A phenylalanine on a helix of the AP complex sigma subunit stood out at this binding site, flanked by other hydrophobic side chains and bordered by charged ones. The target, from Amniota, was paired with a 63-residue minibinder of two helices joined by a loop. All structures and effects on binding described here were inferred by computation, not observed.

Target sequence: MIHFILLFSRQGKLRLQKWYITLPDKERKKITREIVQIILSRGHRTSSFVDWKELKLVYKRYASLYFCCAIENQDNELLTLEIVHRYVELLDKYFGNVCELDIIFNFEKAYFILDEFIIGGEIQETSKKIAVKAIEDSDMLQEEL

Starting binder: NRRRRRRLKRQLEIAALQKYDDYYDKYVDNDDDDLSGDEKAANLIAFTFRLRAQFEAAIRALQ

The phenylalanine was the target's F105, which formed a nonpolar patch with L101, I104 and F107. Both binder helices lay against this patch, while acidic residues of the first helix and the loop met the target's K13, R15, K29 and R33. The starting binder served as the initial running best.

The first variant combined Y20→F, I45→V, F49→V and F55→L. The binder's Y20 had rested on the target's I104, I45 on F107, and F55 on L101 and F105, while F49 had no stable partner. Predicted affinity was far lower. F20 kept its contact, but V45 lost F107, L55 lost L101, and contacts from the binder's A16, V28 and D29 disappeared. The smaller side chains probably covered the patch less fully.

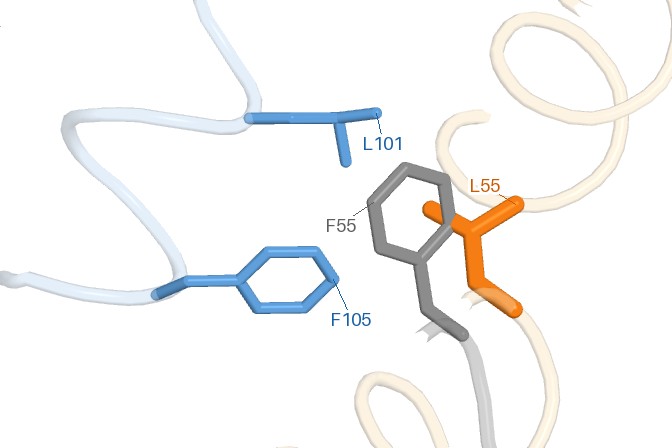
F55→L beside the target's L101 and F105, with the old side chain gray, the new one orange and target residues blue. Only one of the repeated predictions is pictured each time, with dashes for its possible hydrogen bonds; the discussion ignores those that don't recur across predictions.

R52→P replaced a second-helix arginine that lay against the target's F105 and hydrogen-bonded to its backbone. The variant ranked far lower, and no reliable binding pose emerged. Proline cannot supply that bond and tends to disrupt helices, so either effect could have been responsible.

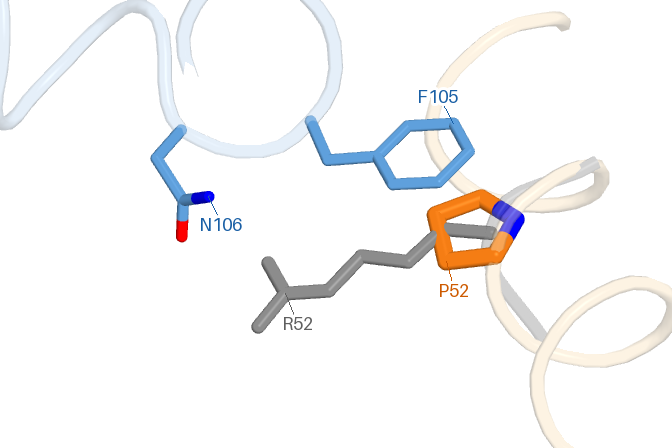
R52→P near the target's F105 and N106.

F49→K put a positive charge at a second-helix position with no lasting target contact. The ranking was essentially unchanged, and the mutation was not kept. The lysine only grazed the target's E108, apparently too loosely to profit from the opposite charge.

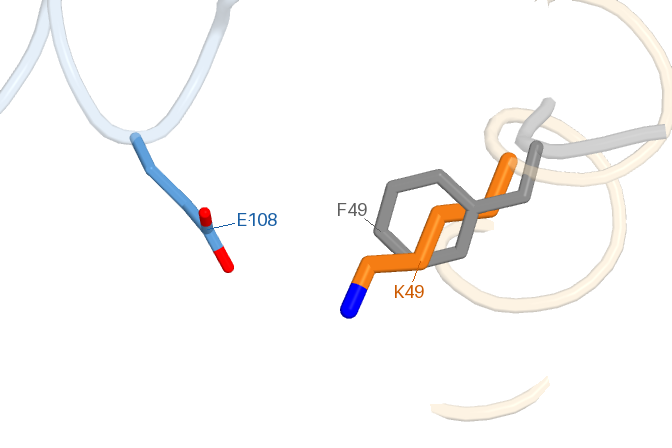
F49→K near the target's E108.

L17→Y, D21→Y, V28→I and T48→W came together. L17 had touched the target's E100 and L101, and D21 had lain against K13 while forming a salt bridge with R15. V28 had made a backbone hydrogen bond to the target's K29, and T48 had touched I104. This variant was far inferior by the score and could not be placed with confidence. Crowding by larger side chains and loss of the salt bridge were both plausible causes.

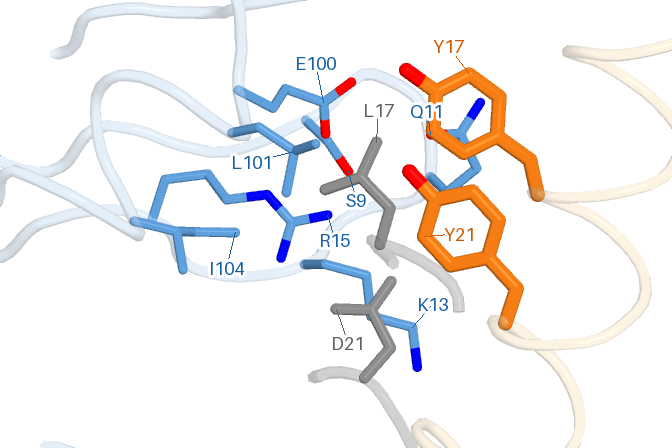
L17→Y and D21→Y, overlaid on the earlier design's pose, with the target's K13, R15, E100, L101 and I104.

Another variant carried E13→W, D21→W, D29→N and L51→V. The binder's E13 had leaned on the target's L101 and L51 on F105, while D21 and the loop's D29 had paired with R15 and R33. The set was expected to reduce affinity greatly, and its pose was uncertain. Removing acids that faced a basic surface may have contributed.

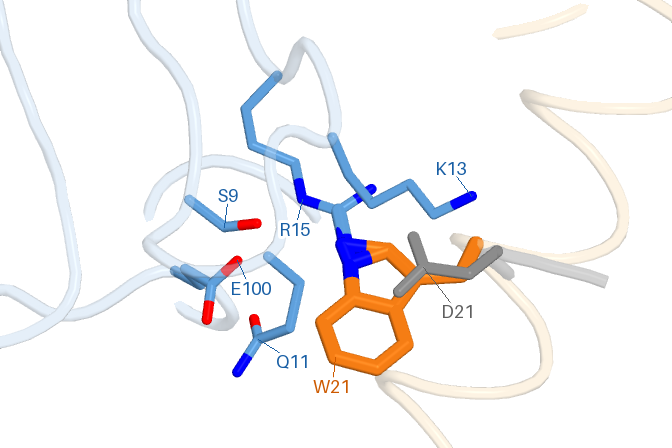
D21→W among the target's S9, Q11, K13, R15 and E100.

L17→Y and D21→Y were next joined by L51→D and R52→M, altering the first helix's contacts with the target's E100, L101, K13 and R15 and the second helix's hold on F105. The result ranked far lower, without a dependable pose. Aspartate is a poor partner for an aromatic face, and methionine lacks arginine's hydrogen-bond donors, but neither mutation could be blamed alone.

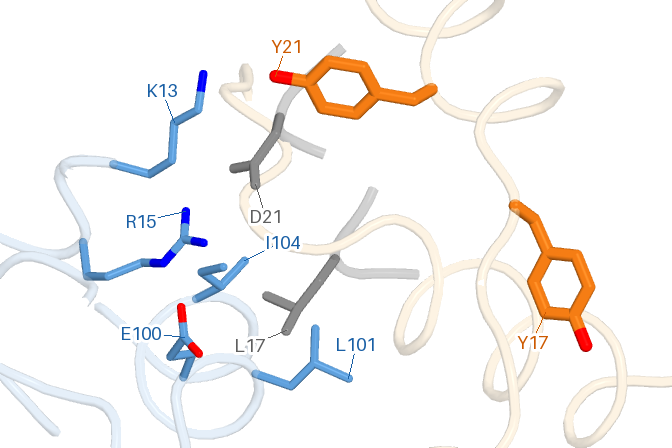
L17→Y and D21→Y, superimposed on the earlier design's pose, near the target's K13, R15, E100, L101 and I104.

D29→I exchanged the loop aspartate that paired with the target's R33 for a hydrophobic residue. Predicted affinity stayed about the same, and the running best was retained. I29 made a backbone hydrogen bond to the target's K29 instead. The salt bridge thus seemed replaceable, as ion pairs exposed to water often are.

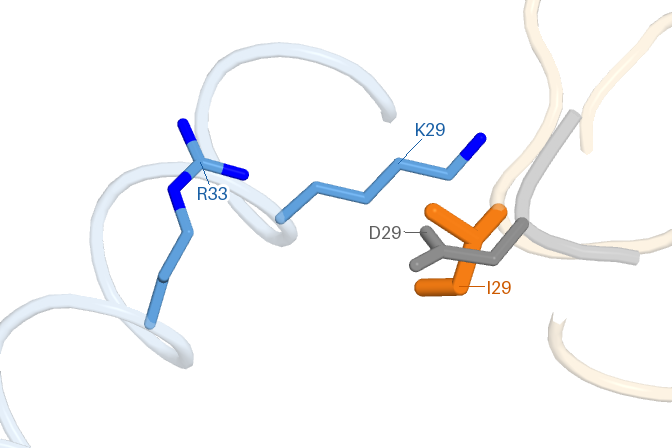
D29→I beside the target's K29 and R33.

F55→Y added a hydroxyl to the second-helix ring that spanned the target's L101 and F105. The variant ranked level with the running best and did not replace it. Tyrosine preserved both contacts, suggesting that the ring did the work and the hydroxyl was merely tolerated.

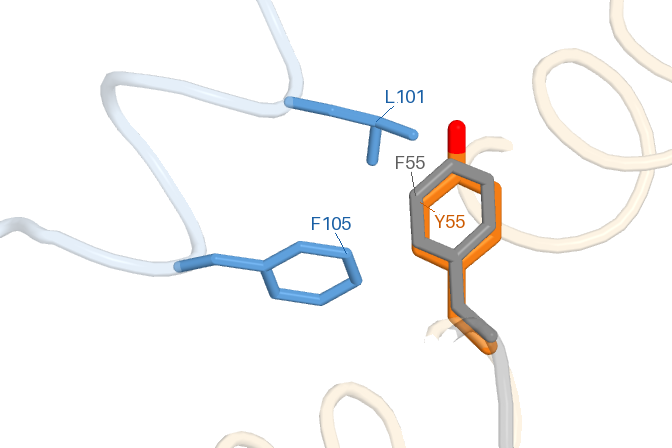
F55→Y against the target's L101 and F105.

L17→F, V28→A, D29→R and L51→A changed residues that had met, respectively, the target's E100 and L101, K29, R33, and F105. Predicted affinity fell sharply, and no trustworthy pose was found. Arginine near the target's basic residues could have been repelled, and alanine would offer F105 little surface.

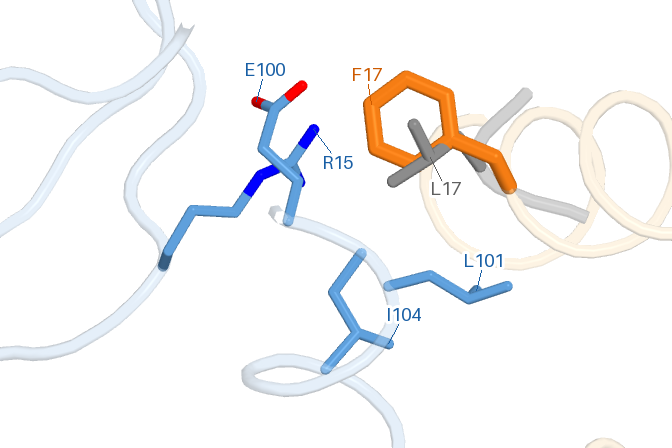
L17→F near the target's R15, E100, L101 and I104.

D25→E, I45→L, L51→V and F55→I each conserved charge or hydrophobicity. The binder's D25 had formed a salt bridge with the target's K13, while I45 had touched F107, L51 had touched F105, and F55 both L101 and F105. By the score, the variant was far inferior. L45 and V51 kept their partners, but E25 only brushed K13, I55 no longer reached L101, and the D29 bridge to the target's R33 was lost. Length and shape apparently mattered as well as chemical class.

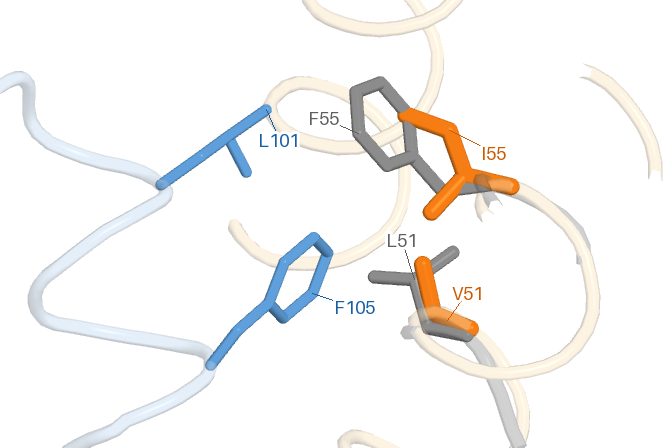
F55→I and L51→V beside the target's L101 and F105.

E13→T, L17→K, D21→W and L51→M affected the binder's contacts with the target's L101, E100, K13, R15 and F105. Together they were expected to reduce affinity greatly, and the binding mode was unresolved. Lysine brought a charge toward nonpolar L101 and tryptophan could not replace the bridge to R15, though their separate effects remained unknown.

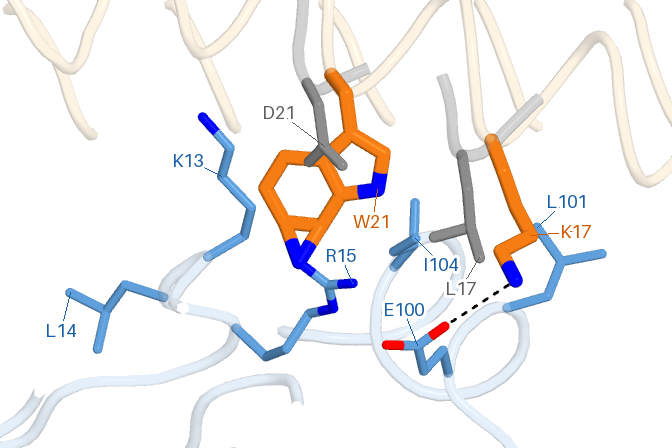
L17→K and D21→W among the target's K13, L14, R15, E100, L101 and I104.

Y24→V shortened a first-helix residue that just reached the target's L14. The variant ranked lower. Valine held no stable contact, and the binder's D29 lost its bridge to the target's R33. Since D29→I had surrendered that bridge without penalty, the contacts did not readily explain the decline.

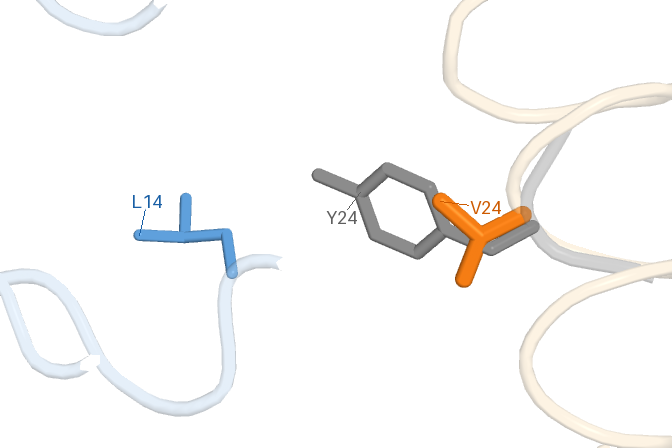
Y24→V near the target's L14.

F49→Y added a hydroxyl to the second-helix phenylalanine that lacked a steady partner. Predicted affinity was higher, and this variant became the running best. Y49 lay against the target's F107 and hydrogen-bonded to E108. Tyrosine probably suited this border between nonpolar and acidic surface by offering both a ring and a donor, whereas phenylalanine and lysine each offered only one of the two.

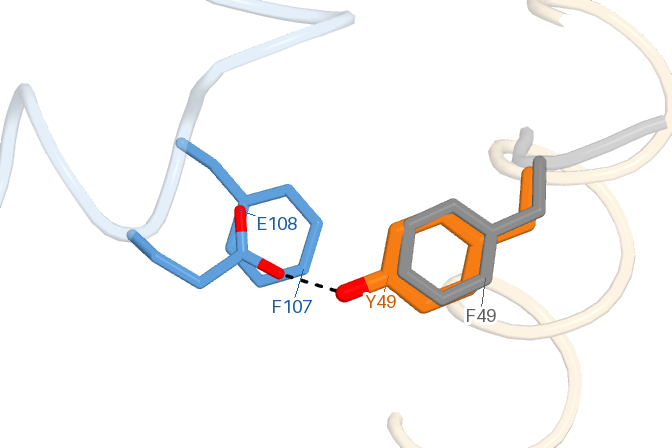
F49→Y beside the target's F107 and E108.

With Y49 in place, E13→Y, D29→Y, D31→Y and G37→R were introduced. The binder's E13 had touched the target's L101, and D29 by then only skimmed K29, with which D31 formed a salt bridge. G37, in the second helix, had scarcely met the target's D25. The variant ranked lower. Y13 contacted the target's C99, E100 and L101, Y29 engaged K29 and R33, and R37 paired with the target's D25 but approached its like-charged R28. The binder's T48 also gained F105. However, Y31 lost its partner and V28 its hydrogen bond, and these losses, with the repulsion, may have outweighed the additions.

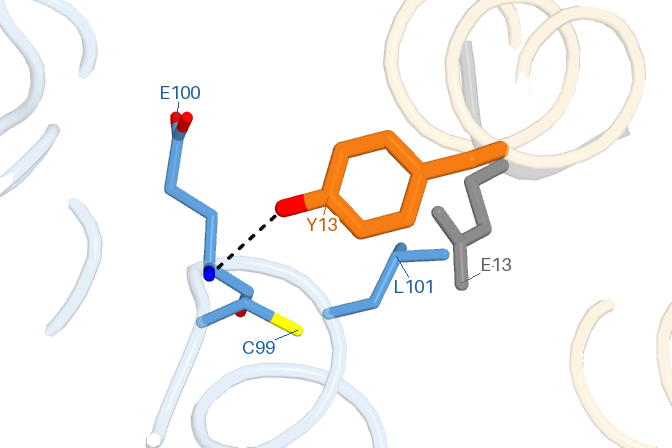
E13→Y near the target's C99, E100 and L101.

A16→S, D21→K, L51→K and F55→I followed. A16 had rested on the target's L101, D21 on K13 and R15, L51 on F105, and F55 on L101 and F105. Predicted affinity was much lower, with no credible pose. Likely liabilities included a lysine facing the target's basic pair and another facing its hydrophobic patch.

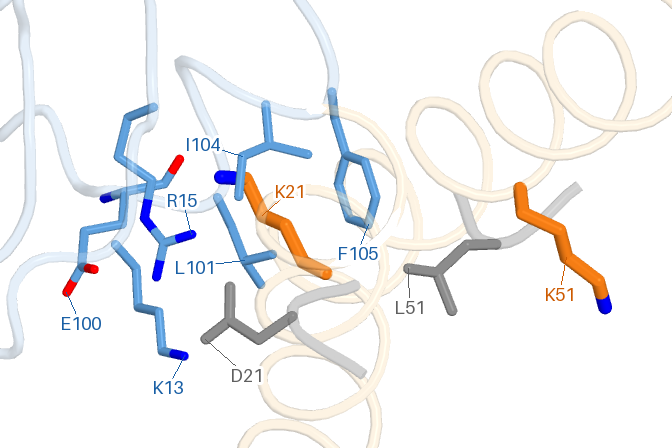
L51→K and D21→K, laid onto the earlier design's pose, with the target's K13, R15, E100, L101, I104 and F105.

E13→D, G37→A, T48→I and F55→Y were then combined. The binder's E13 had touched the target's L101, G37 had grazed D25, T48 had met I104, and F55 had covered L101 and F105. The variant was superior by the score and became the running best, carrying all four mutations. I48 reached the target's I104, F105 and F107, and A37 settled against its D25, which the binder's like-charged D31 now also approached. D13 and Y55 kept the earlier contacts. Fuller hydrophobic packing by isoleucine was a plausible cause, and alanine may have steadied the helix, but neither was tested alone.

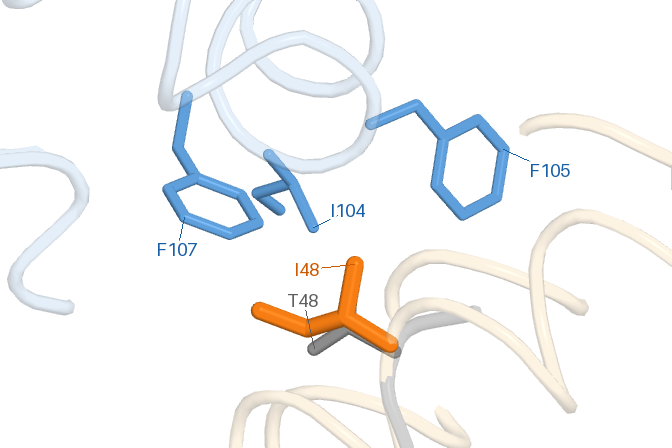
T48→I among the target's I104, F105 and F107.

D21→E, D25→N, I45→S and Y55→D altered the binder's salt bridges to the target's R15 and K13 and its packing on F107, L101 and F105. This variant ranked far lower. E21 kept R15 but came close to the target's acidic E100, which the binder's L17 no longer touched. N25 lost K13, S45 hardly reached F107, and D55 lost L101. Poorer charge matching and thinner nonpolar cover probably both contributed.

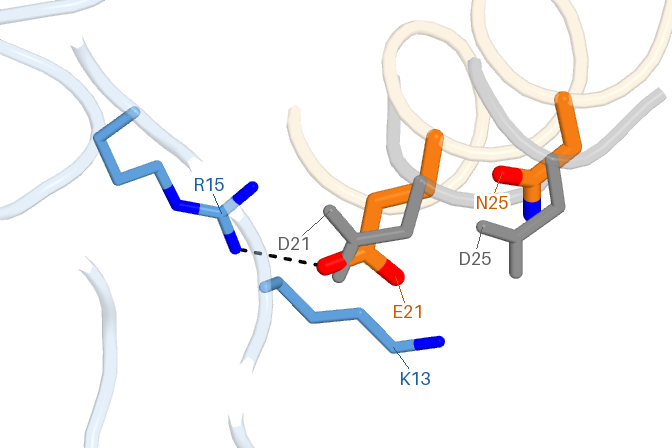
D21→E and D25→N near the target's K13 and R15.

The best design overall carried E13→D, G37→A, T48→I, F49→Y and F55→Y. It ranked far higher than the starting binder, and its interface was predicted with confidence.

Final binder: NRRRRRRLKRQLDIAALQKYDDYYDKYVDNDDDDLSADEKAANLIAFIYRLRAQYEAAIRALQ

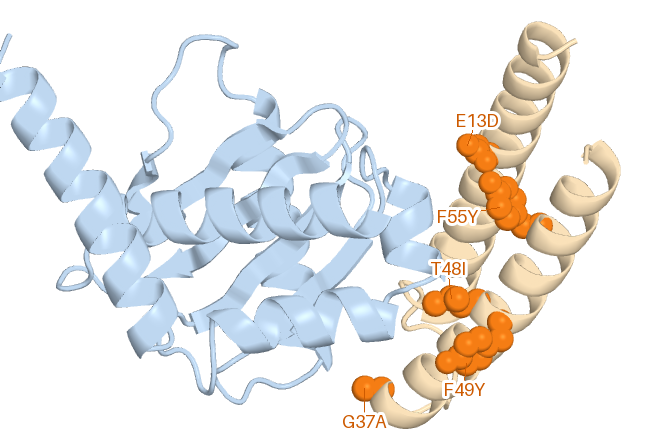
The final complex, with the target pale blue, the binder pale orange and side chains that differ from the start as orange spheres.

For this target, the predictions favored close hydrophobic cover of L101, I104, F105 and F107, supplied by the binder's A16, L17, Y20, I45, I48, L51 and an aromatic ring at position 55. They also favored arginine at binder position 52 to bond with the F105 backbone, tyrosine at 49 to reach the target's E108, and retention of Y24. Aspartates at binder positions 21, 25 and 31 complemented the target's R15, K13 and K29, whereas position 29 tolerated isoleucine. Proline at 52 was strongly disfavored. On the less specific evidence of combined mutations, the predictions also argued against replacing D21, putting bulky or charged residues at 17, and shrinking or charging the side chains at 45, 51 and 55.